# Engineering a minibinder against a cytidylyltransferase

The target was 2-C-methyl-D-erythritol 4-phosphate cytidylyltransferase from Porcincola intestinalis.

Target sequence: MQKNAAVILSAGAGKRMHQSMPKQYLSLCGKPVIAWTIEVFQQSPDIDEIVLVTGPDQVMKCREEIVKRYGLTKVSRIVPGGEERGDSVLCGLHALSDDISCVLIHDGARPLVSQEVIVRAAEAAALYGAAAVAVPARDTVKIVDEQEMVVSTPDRRTLRMMQTPQAFSYPLILAAYEKVFADGVTVTDDAMAAEYAGARVKIVEGDVRNIKITVPQDLLLAELLIKEWKRT

Starting binder sequence: MSEEEWKERRRALGIARLYVIYDRALDGGGLPAAIRRAAAEIRRMRDDLRGSPLRDEILLEYIDDFLEMLREELAAARRR

Predicted starting complex, target first:
């Protein structure tokens, strides 16, 4: 029997927001950002289990103020993460039930992910073993040197701007992150961990509205996008 | 990476395991019973770590603090 899980990352301190609270707890249309994010996965028929990875000292608060308050019954475990994103992912992977076959790893700061994107990612991971959502690069990208002089311009048609969820066979991604951890390698996303372990990663169509809230302006944009949904 | 950084990363995994043990114990019974089950399993983990070549004094101190937190929660739950 195939069971799909989500690992939702909320370990960041939110220092880039210049506020005294973590960014994922800021209000978005009257509800914490992280609650919006978990609810999308809670309501997905393709997700059987959710593990929430929090910042230090946030586990009990998240249990009461997020999971219990918003009725997020698929959240089976809440664990603290580590200093790097990859350490937090590995903590979450170790918290999953033994019978999970597929894992979707997702940023808690991406509350606008759609059910269609979740389905595409899960289906691609079932078929290819490793899949990650992305959108085409919109802007020209330059490679520069240490003096900020342009070295080259990659072909934009071959470039993708990565998003989450990124979805994997559970044994595959667990082994990949164990190897990354053991070798002391730093990765910037989960696909990179899979690549390090020798896996090929299928790109899946994402959504330009699947923004990550990293600065205060992103919150305003997210509220506008939610209000446009309600008008239709 | 430095030996200290590697220890800190392994410690994070150990700390996350404490919370997994706690959450798993919540599966059955009321809150006082869940706290007692979690504490018993965590003491076993502590004893195993004390006898292991992977002994980590900072993690052992964290485990003792975690057990004290659970003791306080048990006392609070019983007063209700």
């Amino acid at each position: 029997m195939q069971k799909n899980a989500a690992v939702i990352l909320s370990a960041g301190a939110g220092k880039r927001m210049h506020q005294s609270m973590p960014k994922q707890y800021l209000s978005l249309c009257g509800k914490p950002v992280i609650a919006w994010t978990i609810e999308v996965f809670q309501q997905s028929p393709d997700i059987d289990e959710i593990v929430l990875v929090t910042g230090p000292d946030q586990v009990m608060k998240c249990r009461e103020e997020i999971v219990k308050r918003y009725g997020l019954t698929k959240v089976s475990r809440i664990v603290p993460g580590g200093e790097e994103r990859g350490d937090s992912v590995l903590c979450g992977l170790h918290a999953l039930s033994d019978d999970i076959s597929c894992v979707l790893i997702h940023d808690g700061a991406r509350p606008l992910v759609s059910q269609e994107v979740i389905v595409r990612a899960a289906e691609a991971a079932a078929l290819y073993g490793a899949a990650a959502v992305a959108v085409p690069a919109r802007d020209t990208v330059k490679i520069v040197d240490e003096q900020e002089m342009v070295v080259s311009t990659p072909d934009r048609r071959t470039l993708r701007m990565m998003q989450t969820p990124q979805a994997f066979s559970y044994p595959l991604i667990l082994a990949a992150y164990e190897k990354v951890f053991a070798d002391g390698v730093t990765v910037t996303d989960d696909a990179m961990a899979a690549e390090y372990a020798g896996a090929r990663v299928k790109i899946v169509e994402g959504d330009v509205r699947n923004i990550k809230i990293t600065v205060p302006q992103d919150l305003l944009l997210a509220e506008l996008l939610i209000k446009e949904w309600k008008r239709t | 990476m430095s030996e200290e950084e590697w220890k800190e990363r392994r410690r994070a995994l150990g700390i996350a395991r404490l919370y997994v043990i706690y959450d798993r114990a919540l599966d059955g019974g009321g809150l006082p019973a869940a706290i007692r089950r979690a504490a018993a399993e965590i003491r076993r983990m502590r004893d195993d770590l004390r006898g292991s070549p992977l002994r980590d004094e900072i993690l052992l101190e964290y485990i003792d603090d975690f057990l004290e937190m659970l003791r306080e929660e048990l006392a609070a739950a019983r007063r209700r």

All structures and binding outcomes described here were predicted by computation, and none was measured in an assay.

## The patch around target Phe181

In step 1, the binder carrying Trp6→Met outperformed the starting design in predicted binding. Trp6, in the binder's first helix, had rested against target Phe181, whereas methionine only grazed target Phe181, Ala182 and Gly184. Binder Arg9 gained a hydrogen bond to the backbone of target Val185, so the slimmer side chain may have let its neighbors settle. This variant became the template, the best design so far and the basis for further changes.

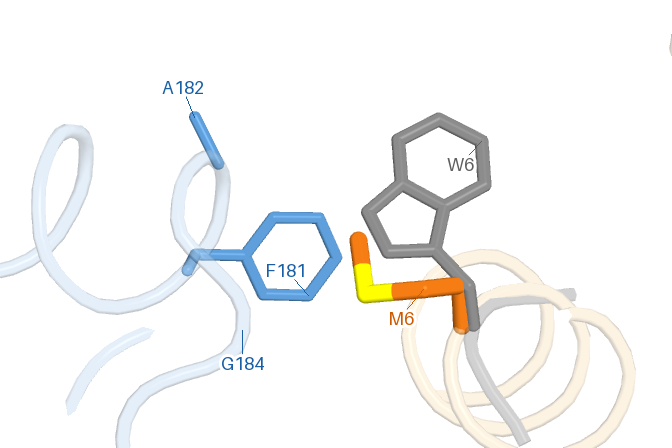
Trp6→Met beside target Phe181, Ala182 and Gly184, with the old side chain gray, the new one orange and target residues blue. Dashes in these pictures mark polar contacts in a single prediction; the text follows the consensus of the predictions, so the two can differ.

Step 2, Arg9→Met, brought a large loss of predicted affinity. Arginine had lain against target Asp87 and Phe181, forming a salt bridge with the aspartate as well as its backbone hydrogen bond. Methionine could supply neither polar interaction, which probably explains why no reliable bound arrangement emerged.

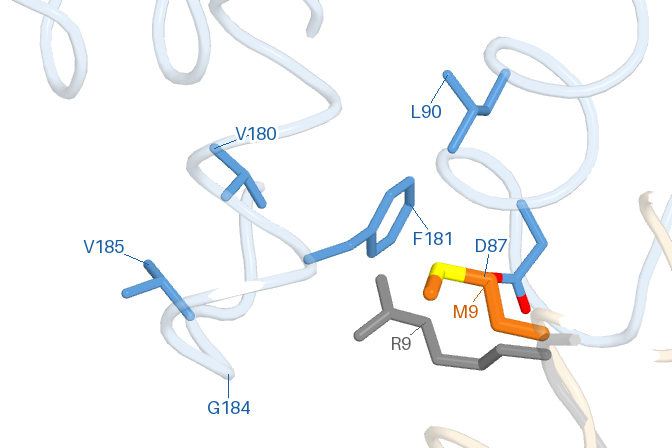
Arg9→Met near target Asp87, Phe181 and Val185.

When the template took on Leu13→Val in step 3, the result was far weaker modelled binding. One helical turn beyond binder Arg9, leucine had nestled among target Leu90, Cys91, His94 and Phe181. The variant could not be placed with confidence, suggesting that valine was too short for this largely hydrophobic patch or branched too near the backbone.

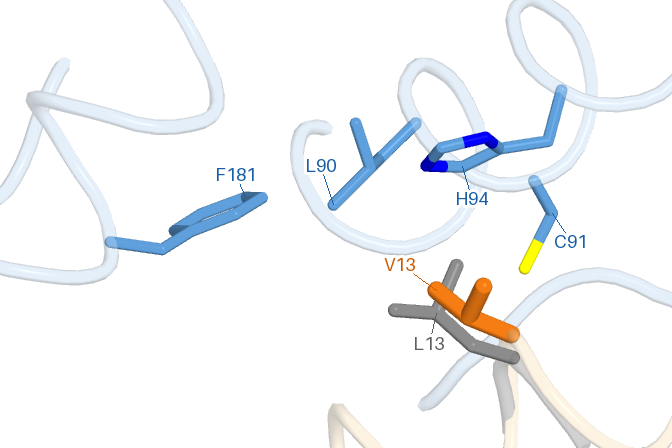
Leu13→Val among target Leu90, Cys91, His94 and Phe181.

## Along the binding face of the first helix

In step 4, the binder carrying Tyr19→Phe fell far below the template in predicted binding. Without its hydroxyl, the ring still met target Val59 and Pro80 but lost Val79. Binder Met6 and Ala16 gained packing against target Phe181 and Pro80, respectively, while binder Arg9 lost its hydrogen bond to target Val185. The hydroxyl may have helped seat the helix, although these small shifts did not explain so large a loss.

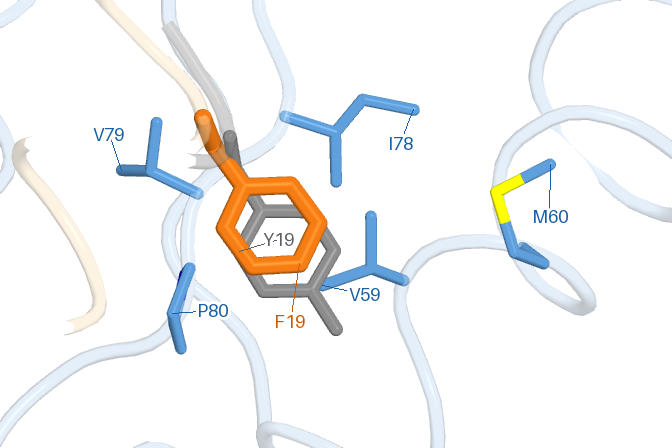
Tyr19→Phe beside target Val59, Val79 and Pro80.

Step 5, Met6→Leu/Arg9→Ala/Leu13→Ile, gave a steep drop in predicted affinity. All three positions had faced target Phe181, and no dependable complex was obtained. Alanine could not pair with target Asp87, and isoleucine altered the shape offered to target Leu90 and Cys91, but their separate costs were unresolved.

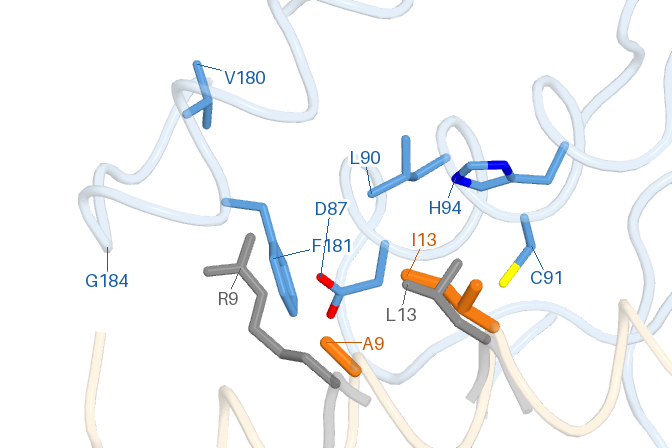
Leu13→Ile and Arg9→Ala near target Asp87, Leu90, Cys91 and Phe181.

With Met6→Leu/Arg9→Asn/Asp23→Trp in step 6, the result was a severe loss of computed binding. The binder's position became uncertain. Two salt bridges in the template, from binder Arg9 to target Asp87 and from binder Asp23 to target Arg63, had relied on charges that were now gone. Either loss, or the bulk of tryptophan, could have contributed.

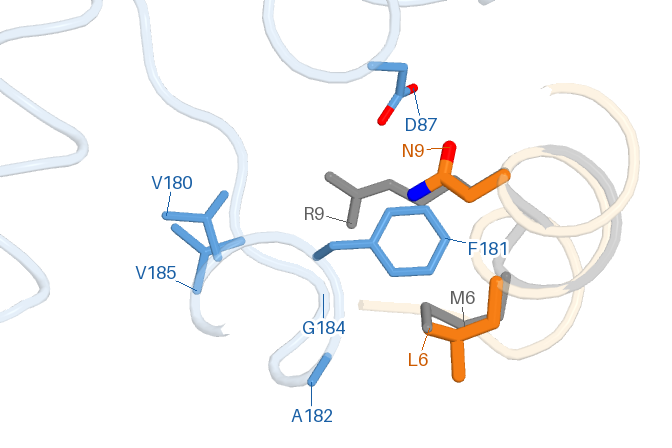
Arg9→Asn and Met6→Leu, overlaid on the template's pose near target Asp87 and Phe181.

In step 7, the binder carrying Asp23→Gln far outperformed the template in predicted binding. Glutamine, late in the first helix, gave up the salt bridge to target Arg63 but still lay against target Arg77 and hydrogen-bonded to the backbone of target Ile78. Elsewhere, binder Met6 settled onto target Phe181, and binder Arg9 lost its bond to target Val185. A longer, neutral amide may have suited the target backbone better, since it can both donate and accept hydrogen bonds and costs less to remove from water than a carboxylate. The template now carried Met6 and Gln23.

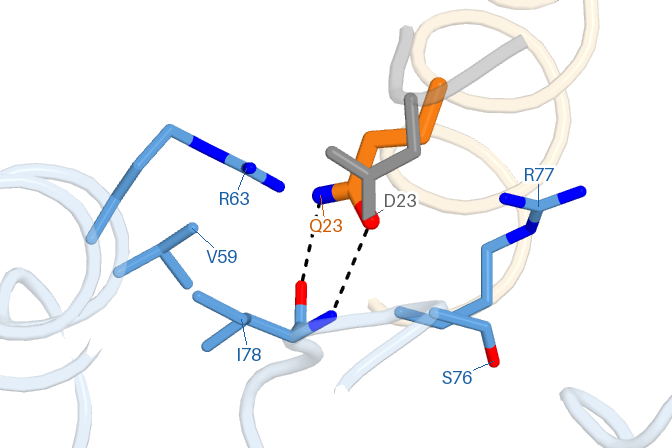
Asp23→Gln beside target Arg63, Arg77 and Ile78.

Step 8, Ala12→Leu, produced a large loss of predicted affinity. Alanine had only brushed target Gly81, Gly82 and Cys91, while leucine pressed against target Gly82 and Asp87. Among several accompanying shifts, binder Arg9 lost its packing against target Asp87, as did binder Met6 against target Phe181. The added bulk apparently crowded a place where the helix ran close to the target.

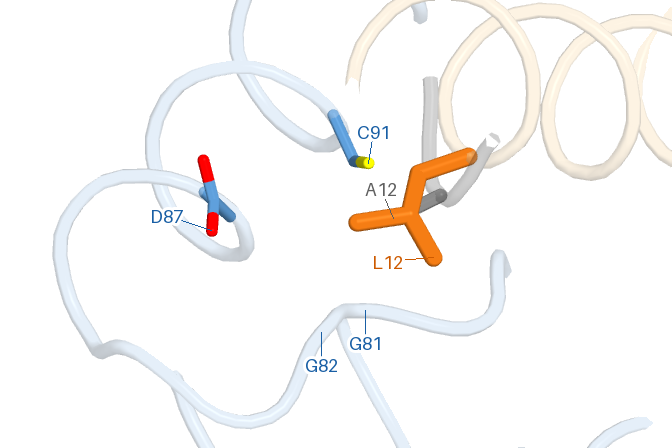
Ala12→Leu facing target Gly81, Gly82, Asp87 and Cys91.

When the template took on Arg9→Asn/Val20→Ile/Asp27→Tyr in step 9, modelled binding fell sharply. No convincing complex remained. The changes removed the charged partners of target Asp87 and Arg77, the latter supplied by Asp27 in a binder loop, and enlarged the side chain facing target Ala95. No single change could be assigned the loss.

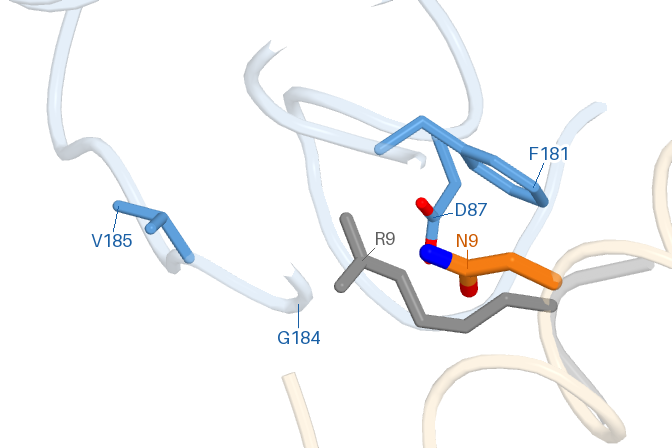
Arg9→Asn, overlaid on the template's pose near target Asp87 and Phe181.

## The charged margins

In step 10, the binder carrying Gln23→Asp/Arg44→Glu/Ile63→Leu underperformed the template in predicted binding. Aspartate recovered the salt bridge to target Arg63 and stayed against target Arg77, but lacked the hydrogen bond to target Ile78. Binder positions 44 and 63, in the second and third helices, made no lasting target contact before or after. The outcome agreed with a preference for Gln23, although indirect effects of the other changes remained possible.

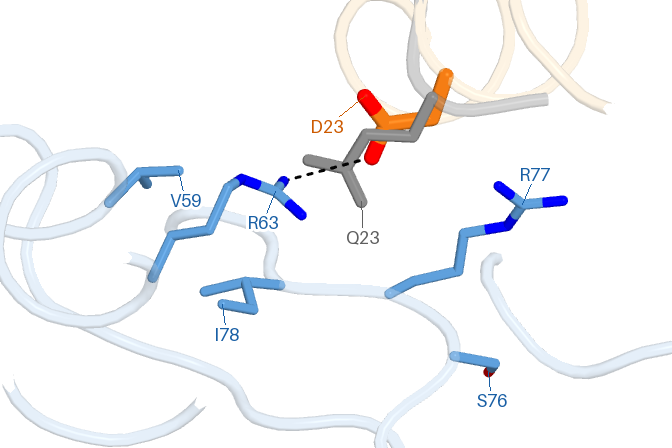
Gln23→Asp beside target Arg63, Arg77 and Ile78.

Step 11, Glu8→Arg, left predicted affinity about level. Glutamate had held no steady contact in the template, and arginine formed a salt bridge with Glu83 in a target loop. Competition from water may have offset the attraction, as is common for surface ion pairs. The template stayed as it was.

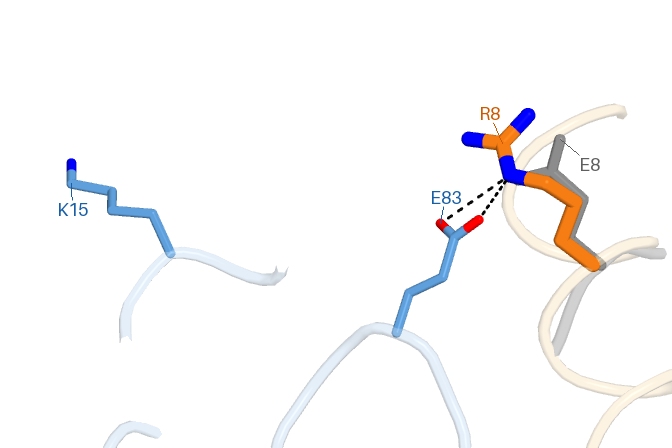
Glu8→Arg near target Lys15 and Glu83.

## The middle of the interface and its flanks

With Ala12→Leu/Leu13→Gly/Arg24→Tyr in step 12, the result was much poorer computed binding. Replacing binder Arg24 removed a positive charge close to target Arg77, but the complex could no longer be modelled reliably. Any relief of repulsion was probably outweighed by crowding at binder position 12 and the missing leucine at 13.

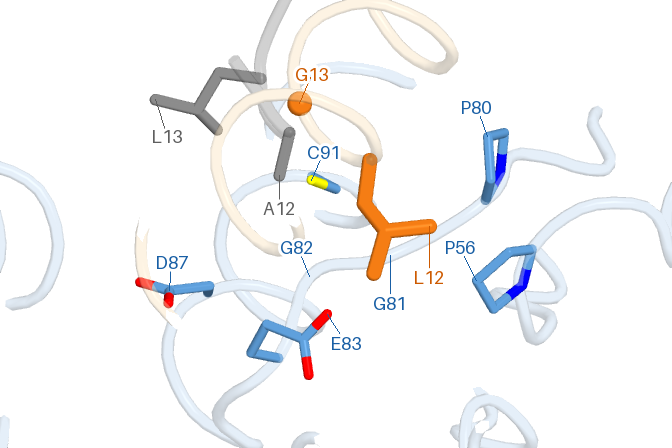
Leu13→Gly and Ala12→Leu, overlaid on the template's pose near target Gly82, Asp87 and Cys91.

In step 13, the binder carrying Leu13→Gly alone trailed far behind the template in predicted binding. Glycine offered no side chain to target Leu90, Cys91 and Phe181, and the binder found no well-defined position. Glycine may also have loosened the helix. Together with the valine result, this suggested a need for leucine's reach and shape.

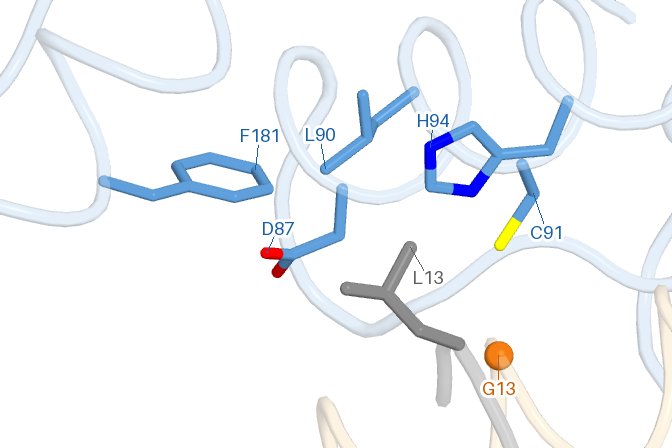
Leu13→Gly facing target Leu90, Cys91, His94 and Phe181.

Step 14, Arg9→Tyr/Tyr19→Arg/Gln23→Ser, brought a heavy loss of predicted affinity. The changes took away the charge paired with target Asp87, put a charge where a ring had covered target Val59 and Pro80, and shortened the side chain that had reached target Ile78. No trustworthy complex emerged, and any of the three might have been responsible.

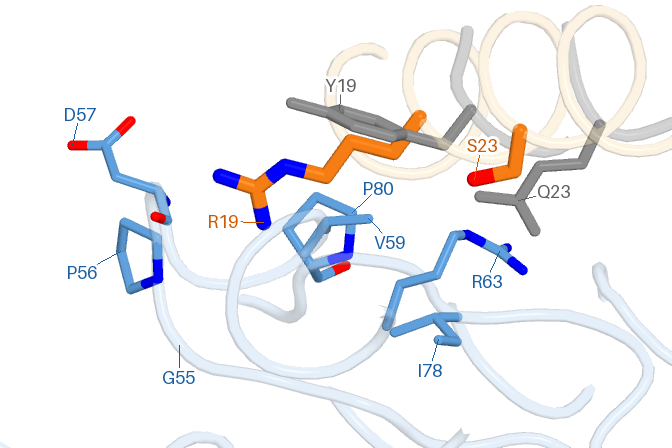
Tyr19→Arg and Gln23→Ser, overlaid on the template's pose near target Val59, Ile78 and Pro80.

When the template took on Glu8→Arg/Ala34→Gly/Ala38→Gly in step 15, the result was improved modelled binding. Unlike the glutamate it replaced, Arg8 both packed against target Glu83 and formed a salt bridge with it. Binder positions 34 and 38, in the second helix, had no stable target contact as either alanine or glycine. Because Arg8 alone had made little difference, the glycines may have helped indirectly, though the contacts did not reveal how. All three changes entered the template.

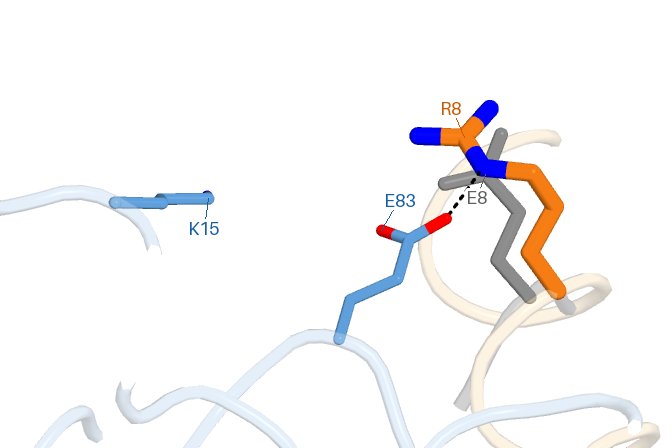
Glu8→Arg beside target Glu83 and Lys15.

In step 16, the binder carrying Tyr19→Val greatly underperformed the template in predicted binding. Tyrosine had spanned target Val59 and Pro80, whereas valine touched target Val79 and Pro80. Binder Ala16 gained contact with target Pro80, and binder Arg9 lost its packing against target Asp87. As with phenylalanine, a hydrophobic replacement seemed insufficient to hold the helix in the same way.

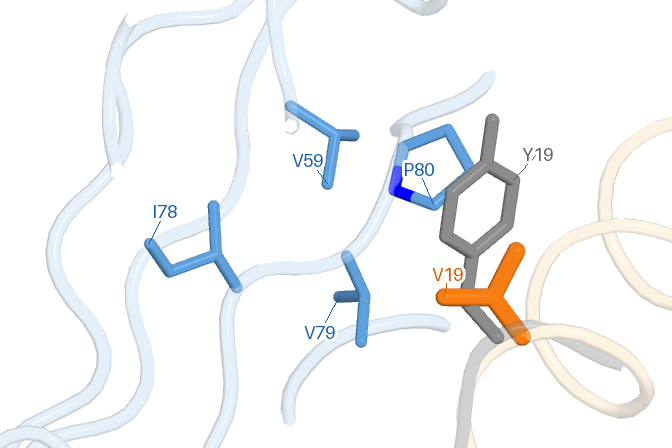
Tyr19→Val among target Val59, Ile78, Val79 and Pro80.

## The interface as a whole

The best design came from step 15 and carried Trp6→Met/Glu8→Arg/Asp23→Gln/Ala34→Gly/Ala38→Gly. Its interface was modelled with confidence, and its predicted binding was far better than that of the starting design.

Final binder sequence: MSEEEMKRRRRALGIARLYVIYQRALDGGGLPAGIRRGAAEIRRMRDDLRGSPLRDEILLEYIDDFLEMLREELAAARRR

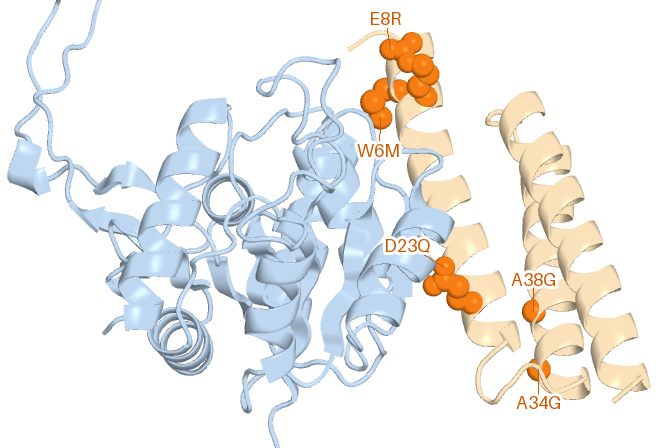
The final complex, with the target pale blue, the binder pale orange and side chains that differ from the start as orange spheres.

The predictions favored a first helix anchored by three binder residues: Arg9, a long cation pairing with target Asp87; Leu13, a hydrophobic side chain fitting target Leu90, Cys91 and Phe181; and Tyr19, a hydroxyl-bearing ring over target Val59 and Pro80. They preferred neutral Gln23 to aspartate beside the backbone of target Ile78, and flexible Met6 to tryptophan beside target Phe181. Binder Arg8, facing target Glu83, was favored only in company with Gly34 and Gly38.

On the binder, the predictions argued against removing the charge at position 9, shortening Leu13, exchanging Tyr19 for phenylalanine or valine, and putting a bulky side chain in place of Ala12.